# Side-chain requirements of a nanobody against a streptococcal glycosyltransferase

The target is a glycosyltransferase family 2 protein from Streptococcus.

Target sequence: MKNELISIIVPIYNVENYLRMCLDSIQNQTYTNFECLLINDGSLDNSAEICREYAAKDSRFRYFEKENGGVSSARNLGIERSEGVYITFVDSDDWVEPDYLEVLYSTIVQEKADISVSTYKQFNTKENCWYLHSFQRGYESAFLKMMN

Starting nanobody, the initial reference: QVQLQESGGGLVQAGGSLRLSCAASGRTDSIEGMGWFRQAPGKEREFVATIQVDDGNAYYTDSVKGRFTISRDNAKNTVYLQMNSLKPDDTAVYYCAALVTEDDSSGSSYVEWYWGQGTQVTVSS

Here is the predicted structure of the unmutated complex.
């Protein structure tokens, strides 16, 4: 059952040549209950136009634009604006397999059943979010903890 | 605010045609795209078609390609959806939508969808 919202944060800086492949791979996920936050960190190429195209054709894609401040600042804005129960990062010059979110979600269910799960939310955020950490199959997806 | 007014819905037999229209008013200078979403009973709202204001590029969901055409008139505040070869599966409430650029006080900007009230399209067999 795919009921919980996953936020995918994609930091973007001068990636016009890779971005469509990345976004297509996200758009075609088998786990459909997601939002994708496109954080344009002040790109100088056509990245902004590509982002606006995807936002215009699929309401799950949410576009944000900020003055350039580096990948960490873009990730932090994405975390701040996310509405998902779970958050994952995808690099804008990469792509993901069709079952990427489905596999991550299945992993989260297994980890939530483990009594030894850490309570990092108490120490790390002004917002109530959980971070994802993938351990399998050539994917590695991680959240930076928000320390403000 | 952006305000959207749909018209042109109704009842039509399968194979027929309808033309929806949507007029935007209010903060229209912040609109970067306009289009249509639809919601059938018991289903989530789904994308149908949009057209970008600056370059006129149009995008369609796969199930309507070749049958529906989105266009914008000379006023640029009104968009139309020409729906041909209608099928019973096209039955839904059709919502006009506008993608609007918003600024926040920190110097960032973002885009957000605004919605009309919807117009019913019913395709009988």
């Amino acid at each position: 059952m795919k009921n919980e919202l996953i936020s995918i944060i994609v930091p973007i800086y001068n990636v016009e040549n890779y971005l469509r492949m990345c976004l297509d791979s996200i758009q075609n996920q088998t786990y459909t209950n997601f939002e994708c936050l496109l954080i344009n960190d002040g790109s100088l190429d056509n990245s902004a136009e590509i982002c606006r195209e995807y936002a215009a054709k699929d309401s799950r894609f949410r576009y944000f634009e900020k003055e350039n401040g580096g990948v960490s600042s873009a990730r932090n804005l994405g975390i701040e604006r996310s509405e998902g129960v779970y958050i994952t990062f995808v690099d804008s010059d990469d792509w993901v397999e069709p079952d990427y979110l489905e596999v991550l979600y299945s992993t989260i269910v297994q980890e939530k059943a483990d009594i030894s799960v850490s309570t990092y939310k108490q120490f790390n955020t002004k917002e109530n979010c959980w971070y994802l950490h993938s351990f399998q199959r050539g994917y590695e997806s991680a959240f930076l903890k928000m320390m403000n | 605010q952006v305000q959207l007014q749909e018209s042109g819905g109704g009842l039509v037999q399968a194979g027929g045609s309808l033309r929806l229209s949507c007029a935007a008013s209010g903060r229209t200078d912040s609109i970067e795209g306009m289009g249509w979403f639809r919601q059938a009973p018991g289903k989530e709202r789904e994308f149908v078609a949009t057209i970008q204001v600056d370059d006129g590029n149009a995008y369609y969901t796969d199930s309507v390609k070749g049958r529906f055409t989105i266009s914008r008139d000379n006023a640029k505040n009104t968009v139309y959806l020409q729906m041909n070869s209608l099928k019973p599966d096209d039955t839904a409430v059709y919502y006009c939508a506008a993608l609007v650029t918003e600024d926040d006080s920190s110097g960032s900007s973002y885009v957000e969808w605004y919605w009309g009230q919807g117009t019913q399209v019913t395709v009988s067999s």

All structures and binding outcomes here are predictions, with no experimental measurements behind them.

## The CDR3 strand and its flanks

The first mutant, S108A/S109N/Y110H, alters a stretch of the binder's CDR3 loop. Ser108 rests against target Lys66, Ser109 makes a backbone hydrogen bond with target Glu65, and Tyr110 lies on target Phe64. With these substitutions, the predicted interaction is severely undermined. No reliable bound arrangement emerges, so contacts cannot show which change is responsible.

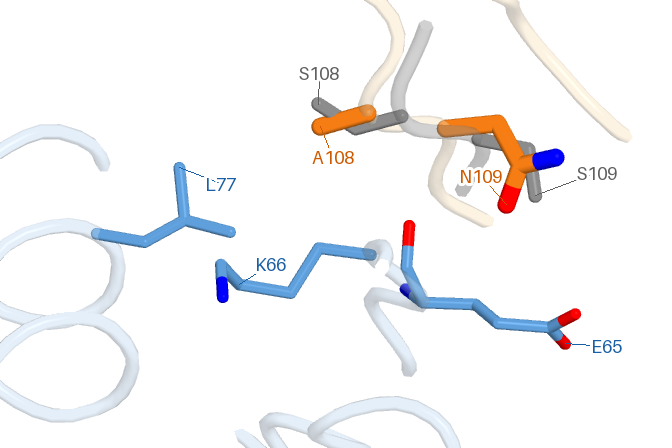
S109N and S108A near target Glu65, Lys66 and Leu77, with old side chains in gray, new ones in orange and target residues in blue. Each close-up shows one of several predicted models, with close polar atoms joined by dashes; the text goes by what most predictions agree on, which may be fewer bonds.

W113F replaces a binder tryptophan that contacts target Ala56 and Ser59. The net result is much poorer predicted binding, and the mutant cannot be placed with confidence. Phenylalanine is smaller and lacks a ring nitrogen, so the position may need a particular shape or polarity beyond aromatic character.

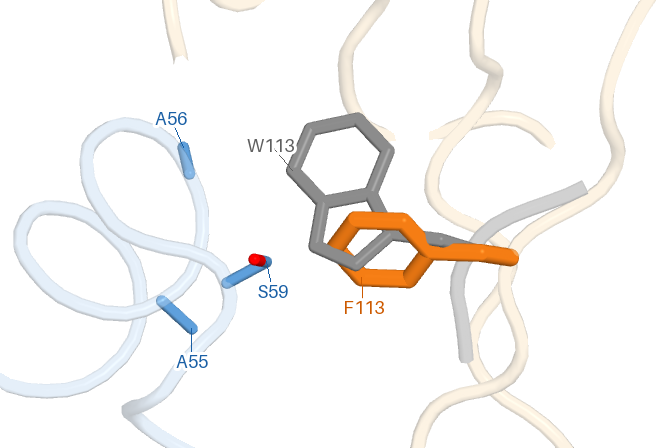
W113F, laid onto the reference pose, with target Ala55, Ala56 and Ser59.

S108I/S109K/V111Y changes the same two serines along with binder Val111, which touches target Tyr63 and pairs with its backbone. This mutant is predicted to bind better and becomes the reference. The backbone bonds persist, Ile108 reaches target Leu77 as well as Lys66, and Tyr111 adds packing against target Arg52 and Ala55. Tyr111 also hydrogen-bonds to that arginine, which loses its salt bridge with binder Glu32. The larger side chains probably cover more surface while preserving the strand pairing.

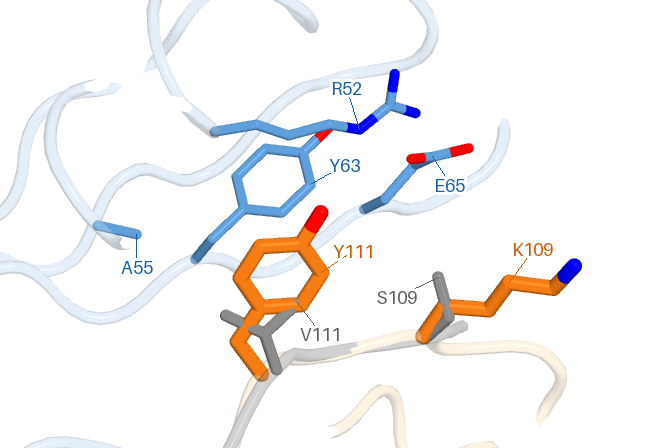
V111Y and S109K with target Arg52, Ala55, Tyr63 and Glu65.

D104A/I108W/Y111V revisits binder Ile108 and Tyr111 and replaces Asp104, the salt-bridge partner of target Arg81. The modelled complex holds less tightly than the reference. Trp108 spreads over target Phe64, Lys66, Leu77 and Arg81, and binder Glu32 regains its salt bridge, but Ala104 makes no lasting contact and Val111 retains only target Tyr63. The extra packing apparently fails to offset these losses.

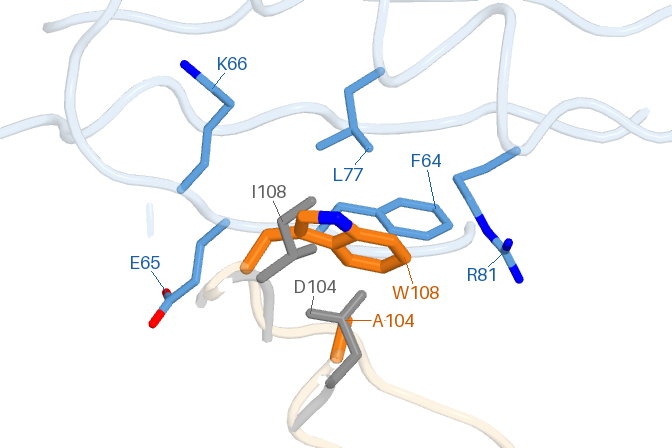
I108W and D104A with target Phe64, Glu65, Lys66, Leu77 and Arg81.

## The target helix around Ala56 and the adjoining strand

E32N/W113H changes binder Glu32, which has no stable partner in the reference, and the tryptophan over target Ala56 and Ser59. Owing to this pair, the predicted interaction is reinforced, and both substitutions are carried forward. His113 keeps the tryptophan's partners, while Asn32 grazes target Arg52. Elsewhere, binder Ile108 gains target Phe64 and binder Tyr111 gains packing and a hydrogen bond with target Glu65, although binder Phe37 leaves target Ser59 and binder Thr50 loses its bond to target Ala56. Histidine shares with tryptophan a ring NH that phenylalanine lacks, which may matter, but its effect cannot be separated from that of E32N.

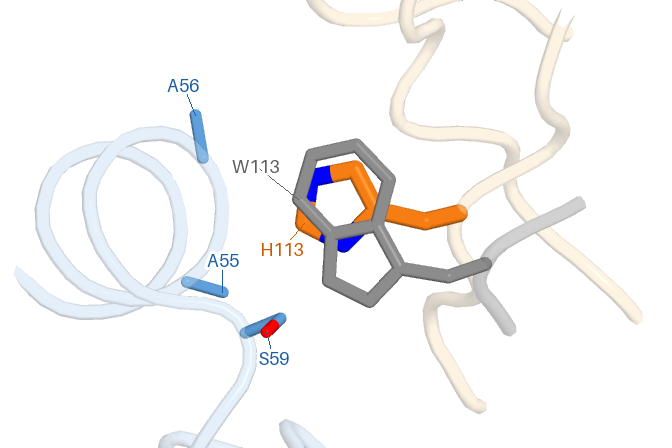
W113H with target Ala55, Ala56 and Ser59.

L99Y/D104G/K109R alters binder Leu99, which sits against target Arg52, Ala55 and Ala56, together with the aspartate paired with target Arg81 and the lysine alongside target Glu65. The outcome is far poorer predicted binding. Tyr99 keeps the same neighbours and Arg109 gains a salt bridge to target Glu65, but Gly104 disengages. Binder Tyr59 and Ile108 also lose target Lys57 and Phe64, respectively. The missing aspartate, a more flexible loop or crowding at position 99 could each contribute.

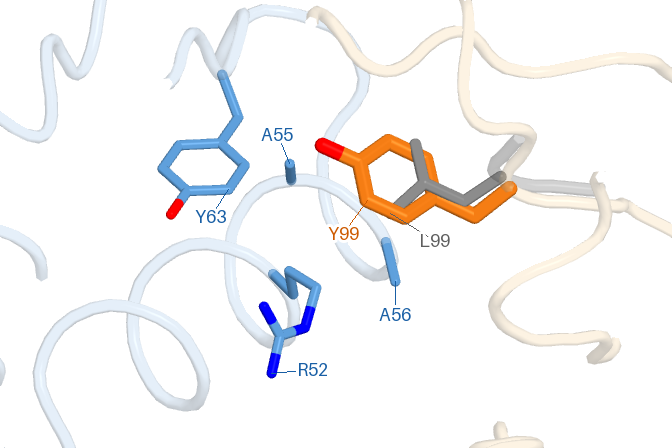
L99Y with target Arg52, Ala55, Ala56 and Tyr63.

L99K/S106G/I108L changes that leucine again, along with binder Ser106, which skims target Arg81, and Ile108, which contacts target Phe64, Lys66 and Leu77. The mutant is set aside, as it is predicted to bind far worse. It has no dependable pose, though placing a charge against the target's two alanines is a plausible cost.

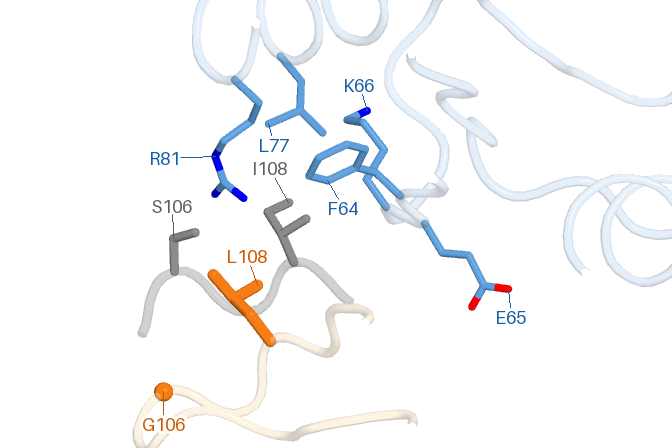
I108L and S106G, laid onto the reference pose, with target Phe64, Glu65, Lys66, Leu77 and Arg81.

N32S/L99V/Y111F trims three binder residues near target Arg52, of which Tyr111 also contacts target Tyr63 and hydrogen-bonds to target Glu65. The complex is computed to be much less tight than the reference. Ser32 has no lasting partner, Val99 reaches only target Ala56, and Phe111 touches target Arg52, Ala55 and Tyr63 but no longer Glu65. Binder Tyr59, Ile108 and His113 lose packing too. The leucine's reach, the tyrosine's hydroxyl or both may help seat the wider interface.

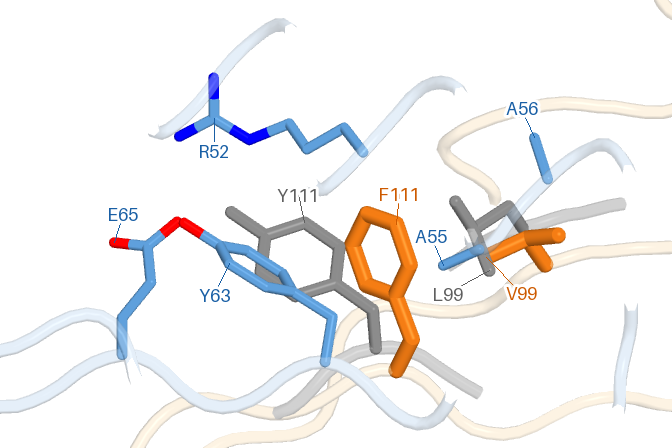
Y111F and L99V with target Arg52, Ala55, Ala56, Tyr63 and Glu65.

Y59M/I108W/Y111N combines changes at binder Ile108 and Tyr111 with one in CDR2, where Tyr59 lies against target Glu53 and Lys57 and hydrogen-bonds to the former. As a result, the predicted interaction is greatly weakened. The new contacts are uncertain, but removing two tyrosines plausibly strips away much of the packing along the helix.

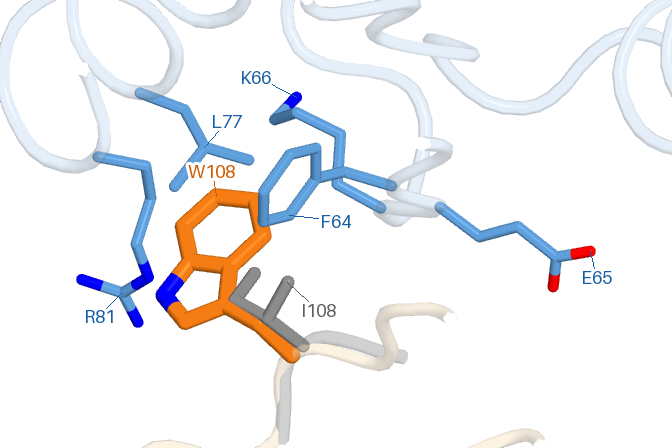
I108W with target Phe64, Glu65, Lys66, Leu77 and Arg81.

T50L/Y59H/I108V again changes binder Tyr59 and Ile108, now with Thr50, which only brushes target Ala56 and Lys57. On balance, predicted binding is essentially unaffected, and the reference stands. Leu50 settles against target Glu53 and Ala56, His59 keeps the bond to target Glu53 but loses Lys57, and Val108 keeps target Phe64 and Leu77 but loses Lys66. Gains and losses in packing may cancel.

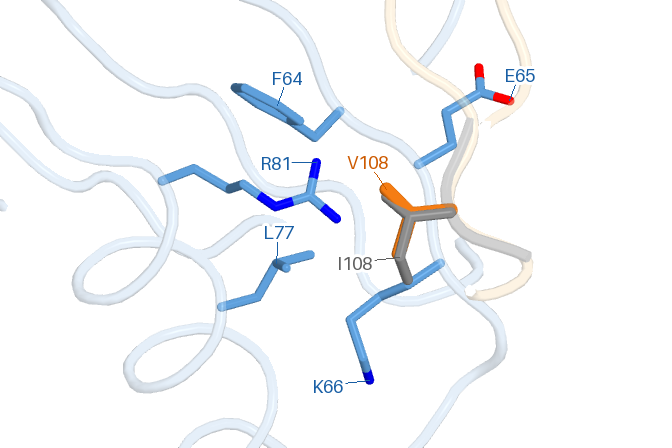
I108V with target Phe64, Glu65, Lys66, Leu77 and Arg81.

L99R/Y111F replaces the binder leucine on the helix and the tyrosine bonded to target Glu65. This mutant is dropped, with far worse binding expected. No trustworthy complex is obtained. An arginine would plausibly be repelled by target Arg52 and suit the alanines poorly, although the lost hydroxyl may also count.

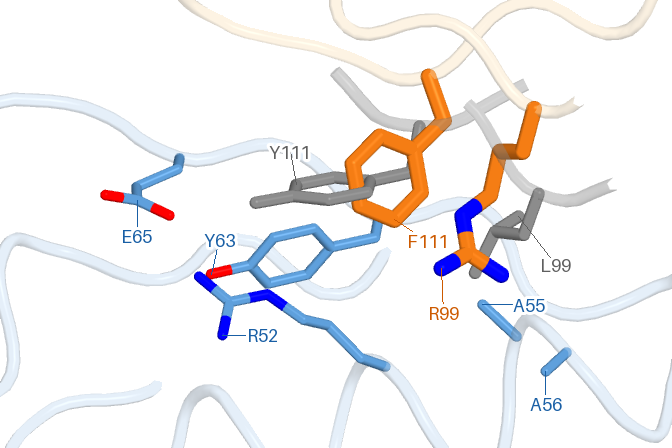
Y111F and L99R with target Arg52, Ala55, Ala56, Tyr63 and Glu65.

S106I/K109R/Y111A alters the binder serine near target Arg81 and the lysine and tyrosine that contact target Glu65. The modelled complex binds less tightly than the reference. Ile106 remains peripheral, Arg109 forms a salt bridge with target Glu65, and Ala111 keeps only its packing and backbone bond with target Tyr63. The added charge pair seems unable to replace the tyrosine's broad contact.

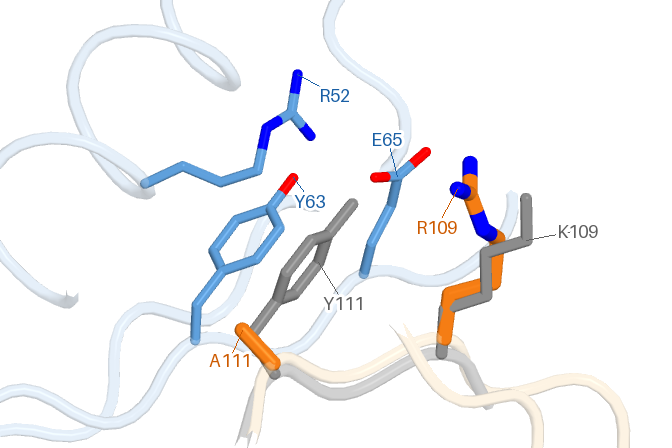
Y111A and K109R with target Arg52, Tyr63 and Glu65.

L99M/I108A/Y111P changes the binder residues facing the target's Ala56, Leu77 and Tyr63, respectively. Because of these substitutions, the predicted interaction is badly undermined, and the binding geometry is unresolved. Proline has no backbone NH and probably disturbs the strand pairing, while alanine offers little surface at position 108.

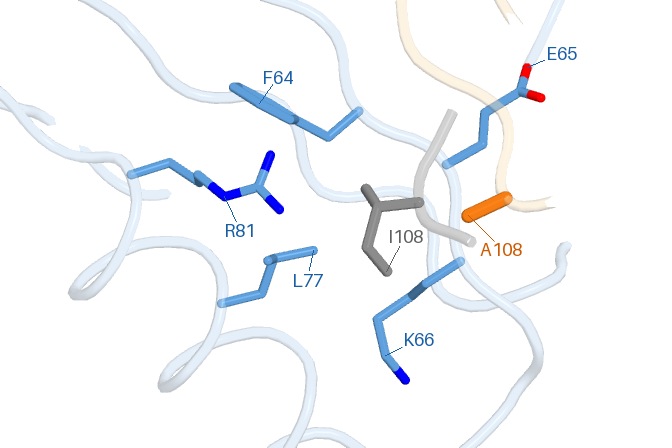
I108A, laid onto the reference pose, with target Phe64, Glu65, Lys66, Leu77 and Arg81.

## The target arginines and their surroundings

Y110E replaces only the binder tyrosine lying on target Phe64. The result is improved predicted binding, and this mutant becomes the reference. Glu110 still touches that phenylalanine and adds salt bridges to target Arg62 and Arg81. Charge complementarity likely explains the gain, which comes even though binder Ile108 loses target Phe64 and binder His113 loses target Ala56.

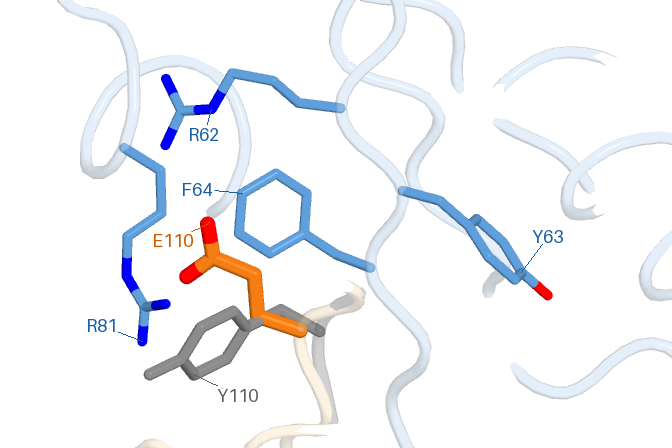
Y110E with target Arg62, Tyr63, Phe64 and Arg81.

D54S/D103T removes two binder acids: Asp54, salt-bridged to target Arg52, and Asp103, which has no regular partner. The mutant brings neither gain nor loss in predicted binding and is not retained. Neither new residue engages the target. Binder His113 recovers target Ala56, whereas binder Glu110 and Trp115 lose target Arg81 and Ser59, respectively. The lost salt bridges thus appear dispensable here, for reasons the contacts leave unclear.

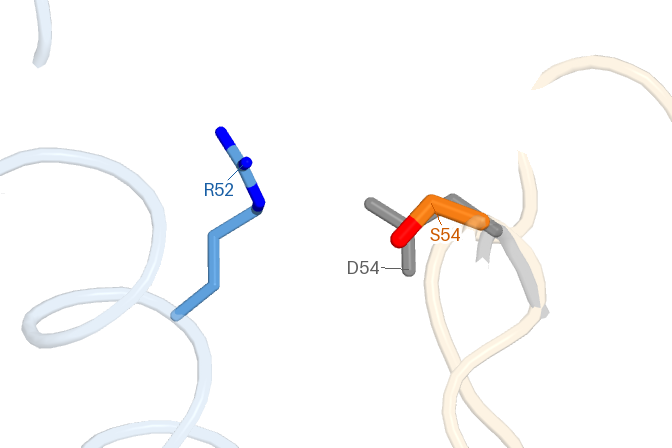
D54S with target Arg52.

G33N adds a side chain to a CDR1 glycine that makes no persistent contact. The complex is predicted to bind about as tightly as the reference, which is kept. Asn33 touches target Ala56, but this small contact presumably adds too little to matter.

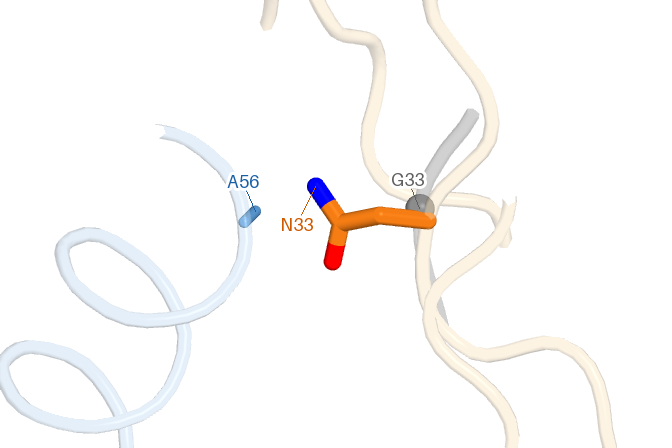
G33N with target Ala56.

D54L/D104M/Y111N replaces the binder aspartates paired with target Arg52 and Arg81, and the tyrosine spanning target Arg52, Tyr63 and Glu65. Through these changes, the predicted interaction is weakened. Leu54 and Met104 merely graze target Glu49 and Arg81, respectively, and Asn111 engages only target Tyr63, albeit with an extra bond to its backbone. Since Asp54 was replaceable earlier, positions 104 and 111 are the likelier causes.

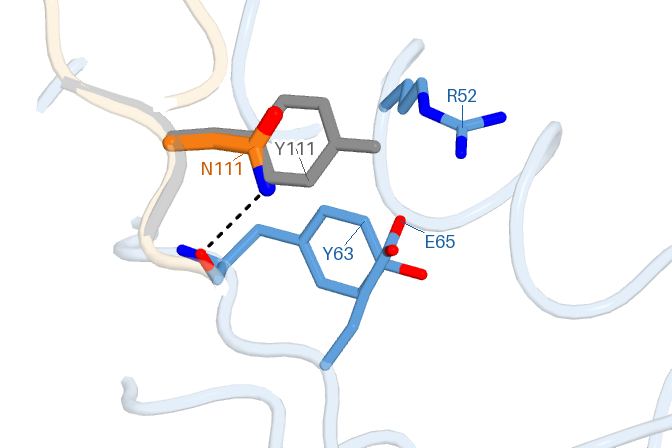
Y111N with target Arg52, Tyr63 and Glu65.

N32E/I108L/Y111R changes the same tyrosine, together with binder Asn32, now resting on target Arg52, and Ile108, on target Leu77. Overall, predicted binding is far poorer. No credible pose is available to explain this, but an arginine at binder position 111 could be repelled by target Arg52.

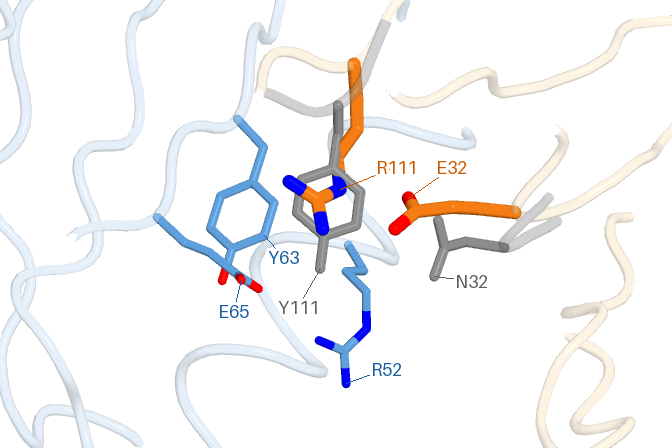
Y111R and N32E with target Arg52, Tyr63 and Glu65.

## The interface as a whole

The best design carries E32N/S108I/S109K/Y110E/V111Y/W113H. Its interface is modelled with confidence, and it is predicted to bind far better than the starting nanobody.

Final sequence: QVQLQESGGGLVQAGGSLRLSCAASGRTDSINGMGWFRQAPGKEREFVATIQVDDGNAYYTDSVKGRFTISRDNAKNTVYLQMNSLKPDDTAVYYCAALVTEDDSSGIKEYEHYWGQGTQVTVSS

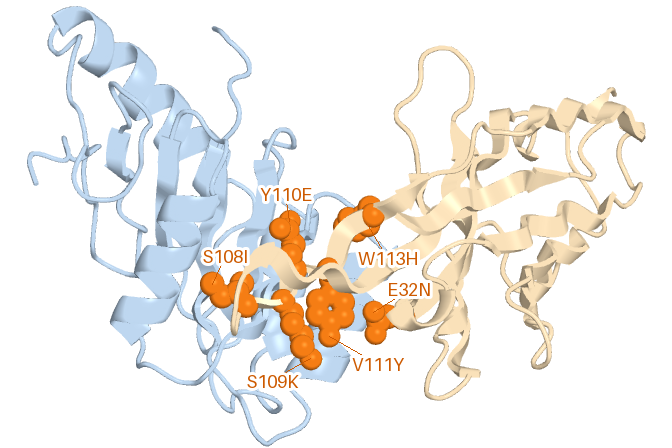
The final complex, with the target in pale blue, the binder in pale orange and side chains that differ from the start as orange spheres.

The predictions favor a CDR3 strand whose positions 109 and 111 pair with the backbone of target Glu65 and Tyr63. Tyrosine is preferred at binder position 111, where it also reaches target Arg52 and hydrogen-bonds to Glu65. Acids suit binder positions 104 and 110, facing target Arg81 and, for the latter, Arg62. Y110E is the only improvement isolated as a single substitution.

Around this strand, the models favor a branched hydrophobic residue such as isoleucine at binder position 108 against target Leu77, and leucine at 99 against target Ala55 and Ala56. Rings able to hydrogen-bond suit binder positions 59 and 113; in the final model, His113 bonds to the backbone of target Ala55. The binder's framework adds Phe37 and Phe47 against target Lys57, and Trp115 against target Ser59.

The predictions argue against phenylalanine at binder position 113 and against replacing Leu99, Asp104 or Tyr111, notably with a positive charge near target Arg52 or a proline in the strand. Every mutant that replaces one of these three is predicted to bind worse, although each carries other substitutions, so their individual importance remains an inference.